Researcher: The surface this nanobody covers on the toxin MazF, from Yersiniaceae, takes in a loop, a short stretch of strand and a helical face. I number each chain sequentially, without an antibody scheme.

Target: MIEYVPDAGDVVWLRTANGHQVVLVISAQAYNRRVGRMLCCPVTVDLKGYPFEVPLGGDPASAALADQLTSLDWRPRDAQLRGRAEPPALNAVRKLAHVLIG

Starting binder: QVQLQESGGGLVQAGGSLRLSCAASGTLYDIFSMGWYRQAPGKEREFVATINIYGLTGYADSVKGRFTISRDNAKNTVYLQMNSLKPEDTAVYYCAVADLLGGGGPGIRIYWGQGTQVTVSS

The two are predicted to dock like this:
């Protein structure tokens, strides 16, 4: 059985104590595999028009929160692939993150 | 100086349609997104729709399927096609532009229009 390893652009469900968290993976698969962590942004279905929301589409429609970049251990959270962001969405998140980081 | 010129508001019967336009002019460095927000009397301003430079769109749940946002990059203009209008859509509609600044400071600058009244009668 081939183990799933998160890759940049993946939309992933992470197990939590009371359900699941949805994230967009930002860091490359090689890093995620080697380190056991990943950089990611939360995904929300509650679109508020916040400037750092990047629409991902889907049903229900969702958006990544590009200013909430975080690092998570993905193995203990039982990461499960649920979709992939289209390249324009990943590019938008990267562009917004660059504005913040320099 | 940046100016946002909104147009297309007015009075319409329930079930009708309107098309809002907002043209951005002035010293804009790198427009990332354009969007529409609305505020009804006695309520907080709420998000309606957004479109970014990559063509990605987002909508508030209350308008999905009825409203369509689009943009004309050559004219720095954003449009909101509003179909199947309801009395609850009555509000002042504001255009907003998020500009990624190269020279004005870190981050994003948001410019707001003056608003255009949309009134939907039953």
């Amino acid at each position: 059985m081939i183990e799933y390893v998160p890759d940049a652009g993946d939309v992933v469900w992470l197990r939590t104590a009371n359900g699941h968290q949805v994230v967009l993976v930002i860091s490359a698969q090689a890093y995620n595999r080697r380190v056991g962590r990943m950089l990611c942004c939360p995904v929300t279905v509650d679109l508020k028009g916040y400037p750092f929301e990047v629409p991902l589409g889907g049903d229900p429609a969702s958006a990544a929160l590009a200013d909430q970049l975080t690092s998570l251990d993905w193995r203990p959270r039982d990461a499960q692939l649920r979709g992939r962001a289209e390249p324009p969405a990943l590019n938008a998140v990267r562009k917004l993150a660059h504005v913040l980081i320099g | 100086q940046v100016q946002l010129q909104e147009s297309g508001g007015g009075l319409v019967q329930a079930g009708g349609s309107l098309r809002l336009s907002c043209a951005a002019s002035g010293t804009l460095y790198d427009i990332f997104s354009m969007g529409w927000y609305r505020q009804a009397p006695g309520k907080e301003r709420e998000f309606v729709a957004t479109i970014n430079i990559y063509g990605l769109t987002g909508y508030a749940d209350s308008v999905k399927g009825r409203f369509t946002i689009s943009r004309d990059n050559a004219k720095n203009t954003v449009y909101l096609q509003m179909n199947s209008l309801k009395p609850e859509d009555t509000a002042v509609y504001y255009c907003a532009v998020a500009d990624l600044l190269g020279g004005g400071g870190p981050g994003i600058r948001i410019y707001w229009g003056q608003g255009t009244q949309v009134t939907v009668s039953s």

Modeller: All the structures and binding effects here come from prediction, with no laboratory measurement behind them. Each step is compared with the template, meaning the best design so far.

Researcher: The first step makes F32N and Y54F. Binder F32 in CDR1 rests on target A92, K95 and L96, and Y54 in CDR2 on target P88, N91, A92 and K95. Is this likely to strengthen binding?

Modeller: No, it is predicted to weaken it greatly, and the binder cannot be placed reliably. Losing a ring or a hydroxyl against the helical face could be responsible.

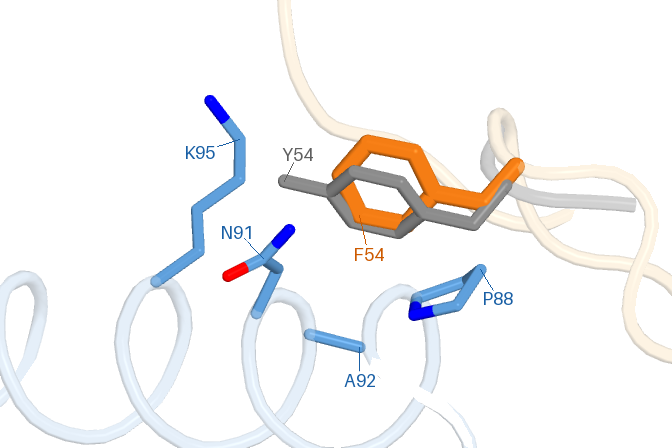
Y54F overlaid on the template's pose, with the old side chain gray, the new one orange and target P88, N91, A92 and K95 blue. Throughout, dashed lines are the polar contacts of just the one model drawn; the discussion ignores those that don't recur across predictions.

Researcher: Binder D30 forms a salt bridge with target K95, and I110 in CDR3 lies against target P51. How do D30N and I110E affect the bound state?

Modeller: It is strongly destabilised in the model, with no dependable pose. Asparagine lacks the charge for that bridge, and glutamate puts a charge near a nonpolar ring, so either may hurt.

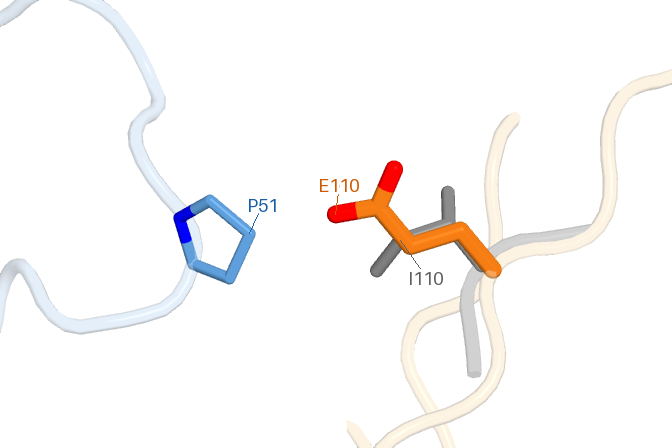
I110E overlaid on the template's pose, beside target P51.

Researcher: Binder L56 in CDR2 sits against target P55, P88 and A89. Imagine changing only this, by L56I. How would affinity compare?

Modeller: Predicted affinity is far lower, and the pose is uncertain. Isoleucine is just as hydrophobic but branches nearer the backbone, which suggests that shape matters between these prolines.

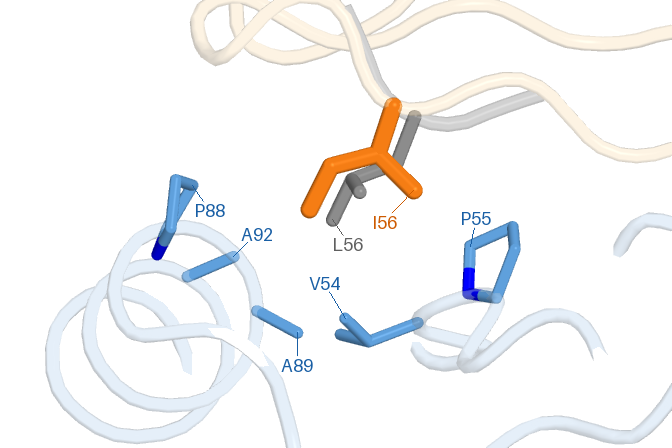
L56I near target P55, P88 and A89.

Researcher: With L56K and I110S, at those same proline contacts, does the binder retain, exceed or fall short of the template's binding?

Modeller: It falls far short in the prediction, without a settled arrangement. Lysine brings charge to a nonpolar patch and serine offers little packing surface; both are plausible costs.

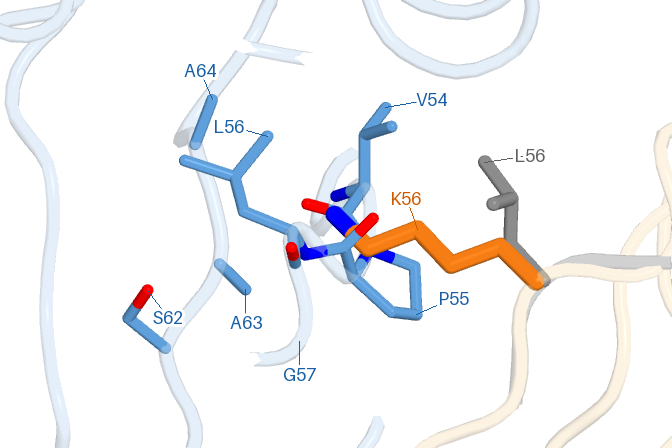
L56K overlaid on the template's pose, near target V54, P55 and L56.

Researcher: Binder A98 in CDR3 has no steady target contact, while I110 meets target P51. Do A98F and I110Q make the association less stable?

Modeller: No, it is predicted to become more stable, and both enter the template. F98 lies against target P51, F52 and L96, while Q110 only grazes P51. The ring probably fills hydrophobic space that alanine cannot reach, though the pair's effects are not separated.

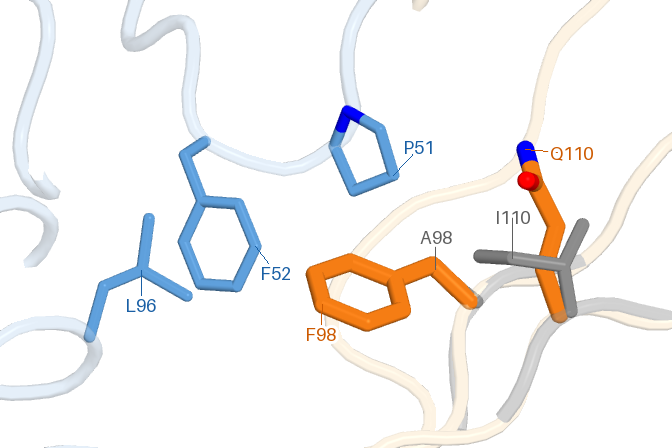
A98F and I110Q with target P51, F52 and L96.

Researcher: Binder Y59 brushes target L47, and I108 in CDR3 now contacts target F52 and V99. Are Y59M and I108G likely to strengthen binding?

Modeller: No, computed binding is much weaker, with no trustworthy placement. Glycine removes a hydrophobic side chain and may loosen the loop, although Y59M could contribute.

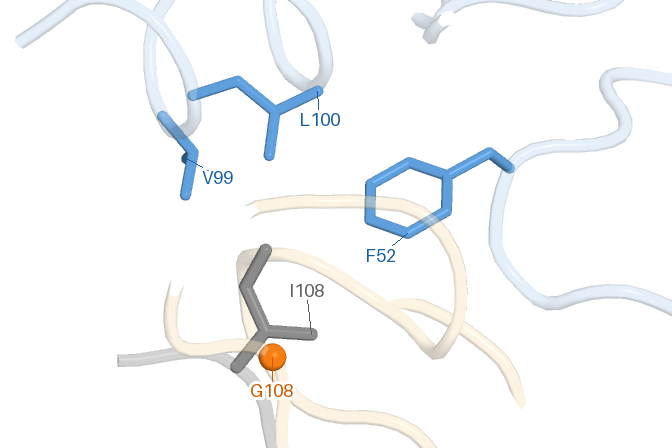
I108G overlaid on the template's pose, near target F52, V99 and L100.

Researcher: Binder F32 touches target A92, K95 and L96, and binder L100 in CDR3 touches target K95 and V99. What do F32Y and L100M do to the bound state?

Modeller: They are predicted to destabilise it sharply. M100 keeps both partners, but Y32 keeps only target L96. The added hydroxyl may fit poorly against the helix, though methionine is not cleared.

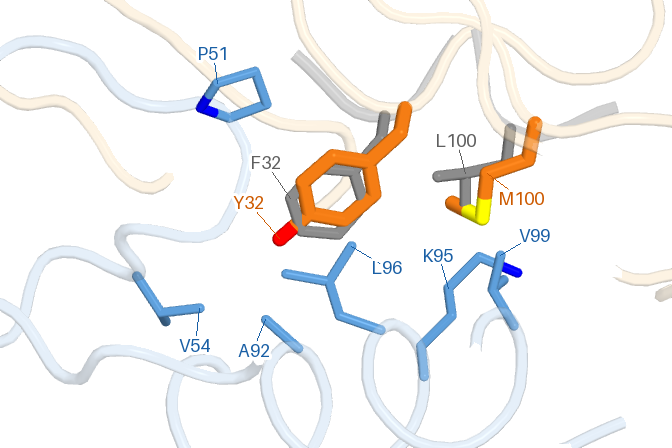
F32Y and L100M with target A92, K95, L96 and V99.

Researcher: Binder S33 in CDR1 makes no consistent target contact. How would affinity compare with S33N alone?

Modeller: It is expected to be far lower, and the pose becomes doubtful. No lost contact explains this; perhaps the larger side chain crowds its neighbours.

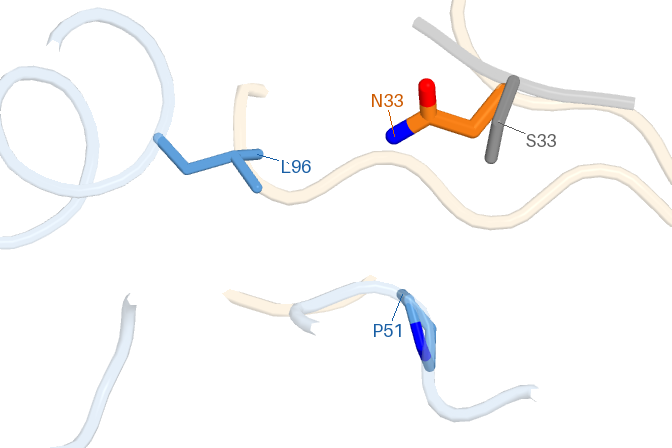
S33N overlaid on the template's pose, near target P51 and L96.

Researcher: Binder T57 and Q110 lightly touch target P55 and P51, respectively. Does a variant with T57P and Q110N match the template's binding?

Modeller: It falls well short in the model, with no clear binding position. Such light contacts explain little, but proline restricts the backbone and might distort CDR2 beside binder L56.

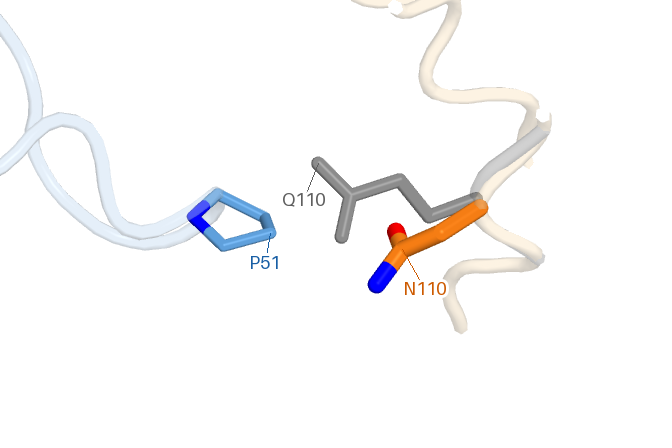
Q110N overlaid on the template's pose, beside target P51.

Researcher: In CDR2, binder I53 leans on target K95, and Y59 skims target L47. Do I53F and Y59N make the association less stable?

Modeller: Yes, far less stable by prediction, and the geometry is unresolved. A ring may be too bulky beside the lysine, or the tyrosine may support the binder's own structure.

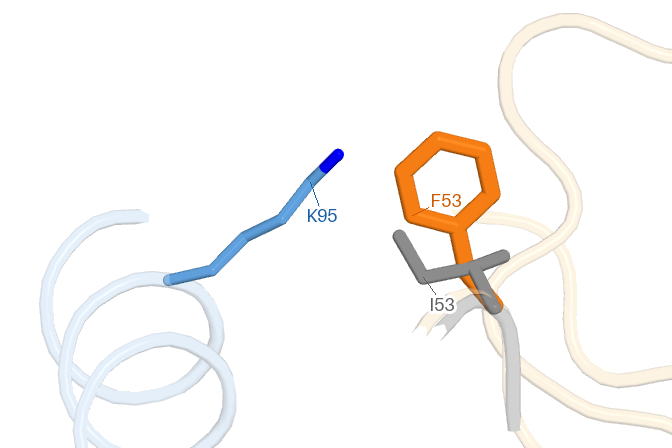
I53F beside target K95.

Researcher: Binder G58 just reaches target L47 and P55, and binder L100 contacts target K95 and V99. Are G58W and L100T likely to strengthen binding?

Modeller: No, modelled binding weakens greatly, leaving no credible pose. Tryptophan may be too large for the space, while threonine offers the helix less hydrophobic surface.

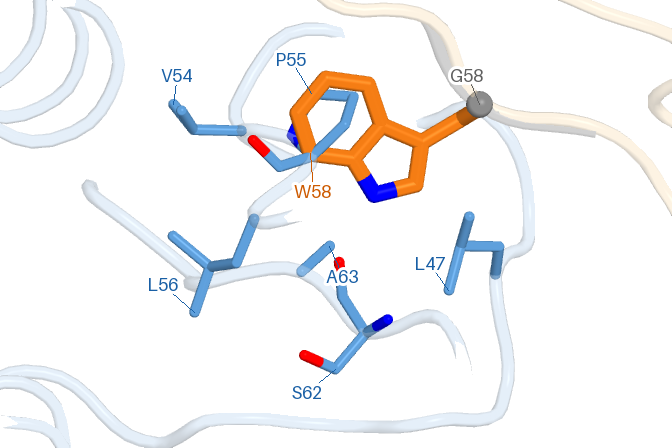
G58W overlaid on the template's pose, near target L47, V54 and P55.

Researcher: G58L changes that same glycine, and I108K replaces the binder's contact with target F52 and V99. How does the bound state respond?

Modeller: It is heavily destabilised in the prediction, and the placement is unreliable. Leucine could crowd the strand, and lysine would bring charge among hydrophobic residues.

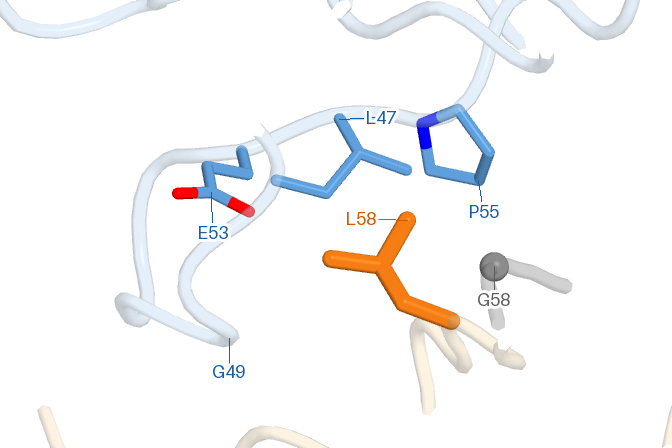
G58L near target L47, G49 and P55.

Researcher: Binder L56 meets target P55, P88 and A89, and F98 meets target P51, F52 and L96. How would affinity compare after L56E and F98A?

Modeller: Computed affinity is much lower, with no well-defined complex. Two nonpolar contacts are probably compromised together, one by charge and one by shortening.

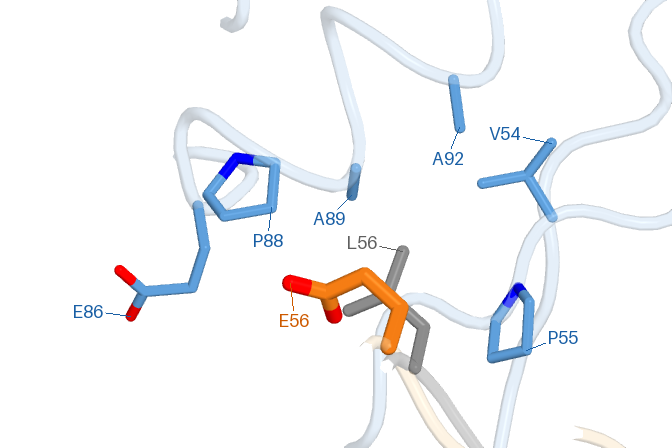
L56E near target P55, E86, P88 and A89.

Researcher: D30F replaces the partner of target K95, and F98V replaces the ring by target P51, F52 and L96. Is binding retained, exceeded or reduced?

Modeller: It is predicted to fall far short, and no pose is convincing. Phenylalanine cannot form the salt bridge, and valine probably lacks the ring's reach.

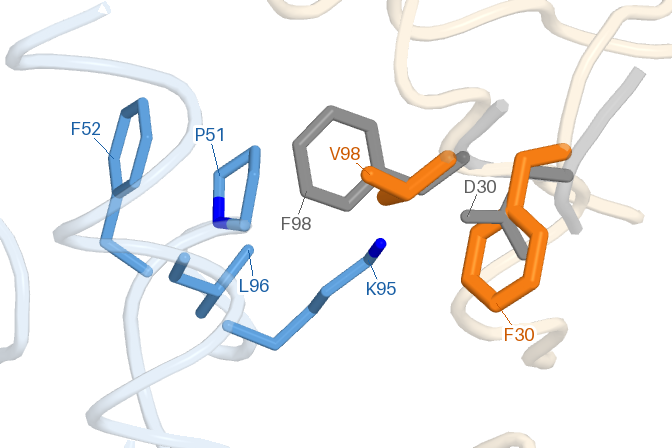
F98V and D30F with target P51, F52, K95 and L96.

Researcher: Does F98K alone, at that same patch, make the association less stable?

Modeller: Yes, much less stable in the model, which cannot settle on a position. This step isolates binder position 98: length alone seems insufficient, and a charged tip likely suits the hydrophobic patch poorly.

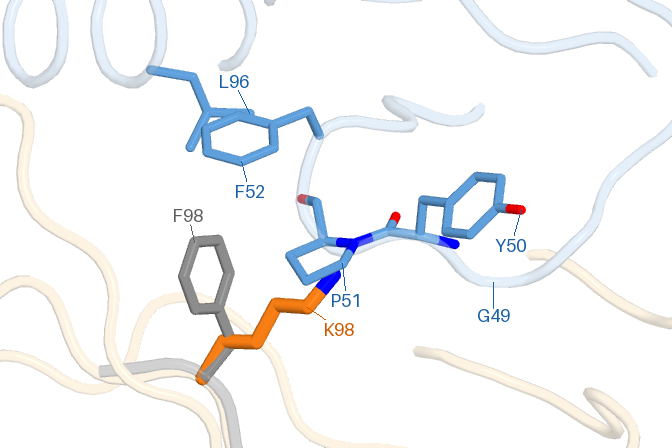
F98K overlaid on the template's pose, near target P51, F52 and L96.

Researcher: Binder F32 covers target A92, K95 and L96, while T57 grazes target P55. Are F32L and T57H likely to strengthen binding?

Modeller: No, they are expected to weaken it severely, with the pose in doubt. Leucine may not reproduce the flat ring's fit, or histidine may disturb CDR2.

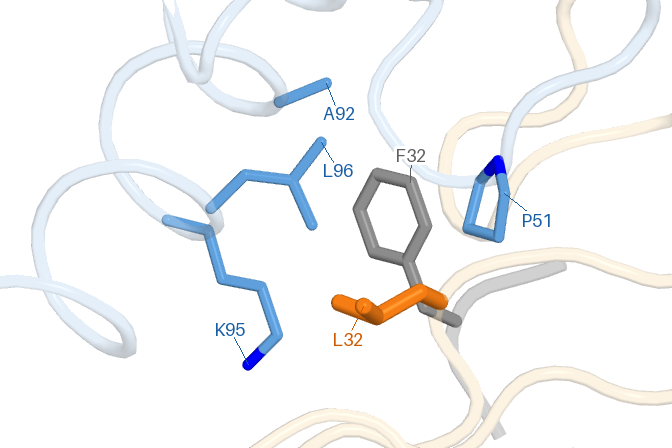
F32L overlaid on the template's pose, near target A92, K95 and L96.

Researcher: Binder L56 adjoins target P55, P88 and A89, and binder L100 adjoins target K95 and V99. How do L56F and L100V affect the bound state?

Modeller: The predicted destabilisation is large. F56 keeps target P55 and A89 and gains target L56 and E86, but loses P88; V100 keeps only target V99. The new contacts apparently fail to compensate for those lost along the helical face.

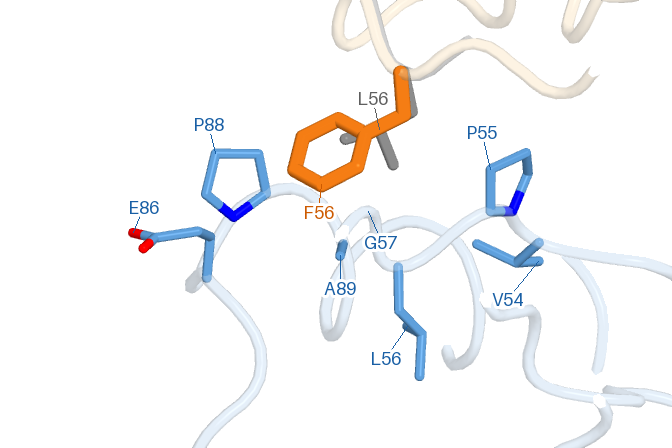
L56F near target P55, L56, E86, P88 and A89.

Researcher: Binder G58 brushes target L47 and P55, and I108 contacts target F52 and V99. How would affinity compare with G58A and I108F?

Modeller: Predicted affinity is higher, and both join the template. A58 nestles against target P55, and F108 reaches target L100 as well as F52 and V99. A methyl may fit where larger groups do not, and the ring may cover more hydrophobic surface, but neither can be credited alone.

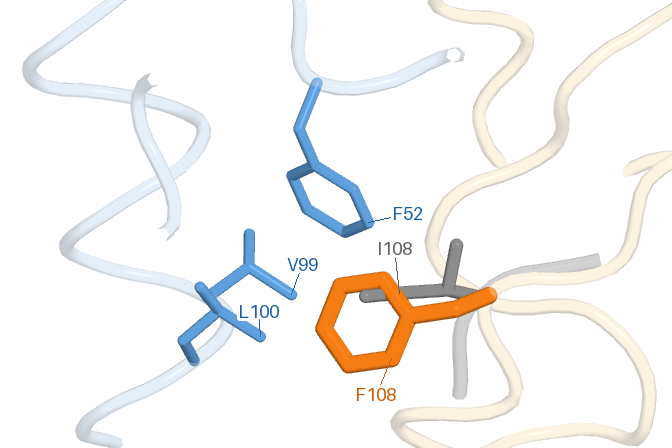
I108F with target F52, V99 and L100.

Researcher: Binder I31 in CDR1 has no lasting target contact. Does I31V retain, exceed or fall short of the template's binding?

Modeller: It exceeds it in the prediction and is kept. V31 has no steady contact either, and binder F108 loses target V99, so the contacts do not explain the gain.

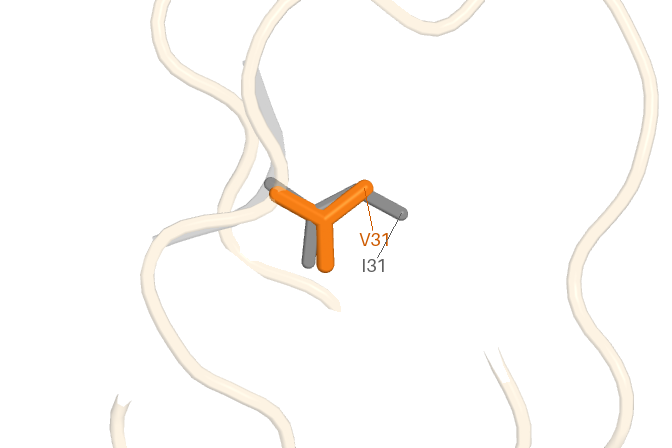
I31V, with no target residue close enough to draw.

Researcher: Which design comes out best, and what does this target want?

Modeller: The one with I31V, G58A, A98F, I108F and I110Q, whose predicted binding is far better than the start's, with a confidently modelled interface.

Final binder: QVQLQESGGGLVQAGGSLRLSCAASGTLYDVFSMGWYRQAPGKEREFVATINIYGLTAYADSVKGRFTISRDNAKNTVYLQMNSLKPEDTAVYYCAVFDLLGGGGPGFRQYWGQGTQVTVSS

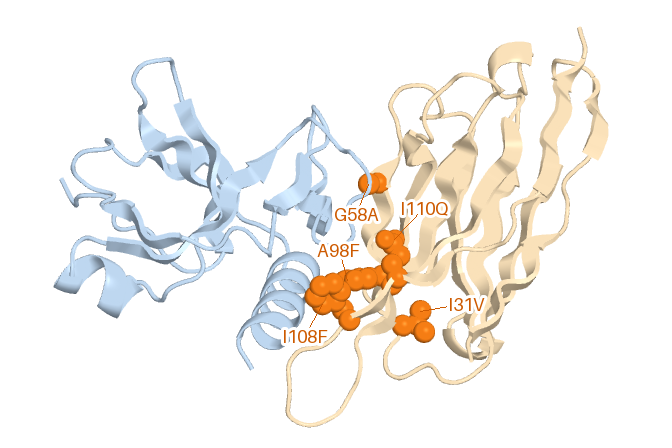
The final complex, with the target pale blue, the binder pale orange and the substituted side chains as orange spheres.

Modeller: The predictions favour closely fitted hydrophobic side chains. On the helical face, that means binder F32, I53, Y54 and L100, with acidic D30 pairing with target K95. Binder L56 and a small A58 suit target P55. Aromatic F98 lies on target P51 and F52, and F108 on target F52 and L100. Framework F47 covers the target's L47 to G49, and Y37 hydrogen-bonds to the G49 backbone, though neither is varied here.

The clearest things to avoid, from single substitutions, are lysine at binder position 98, isoleucine at 56 and asparagine at 33. Paired substitutions argue more tentatively against bulk at 58, losing the charge at 30, replacing F32 or L100, and charge or truncation at 108.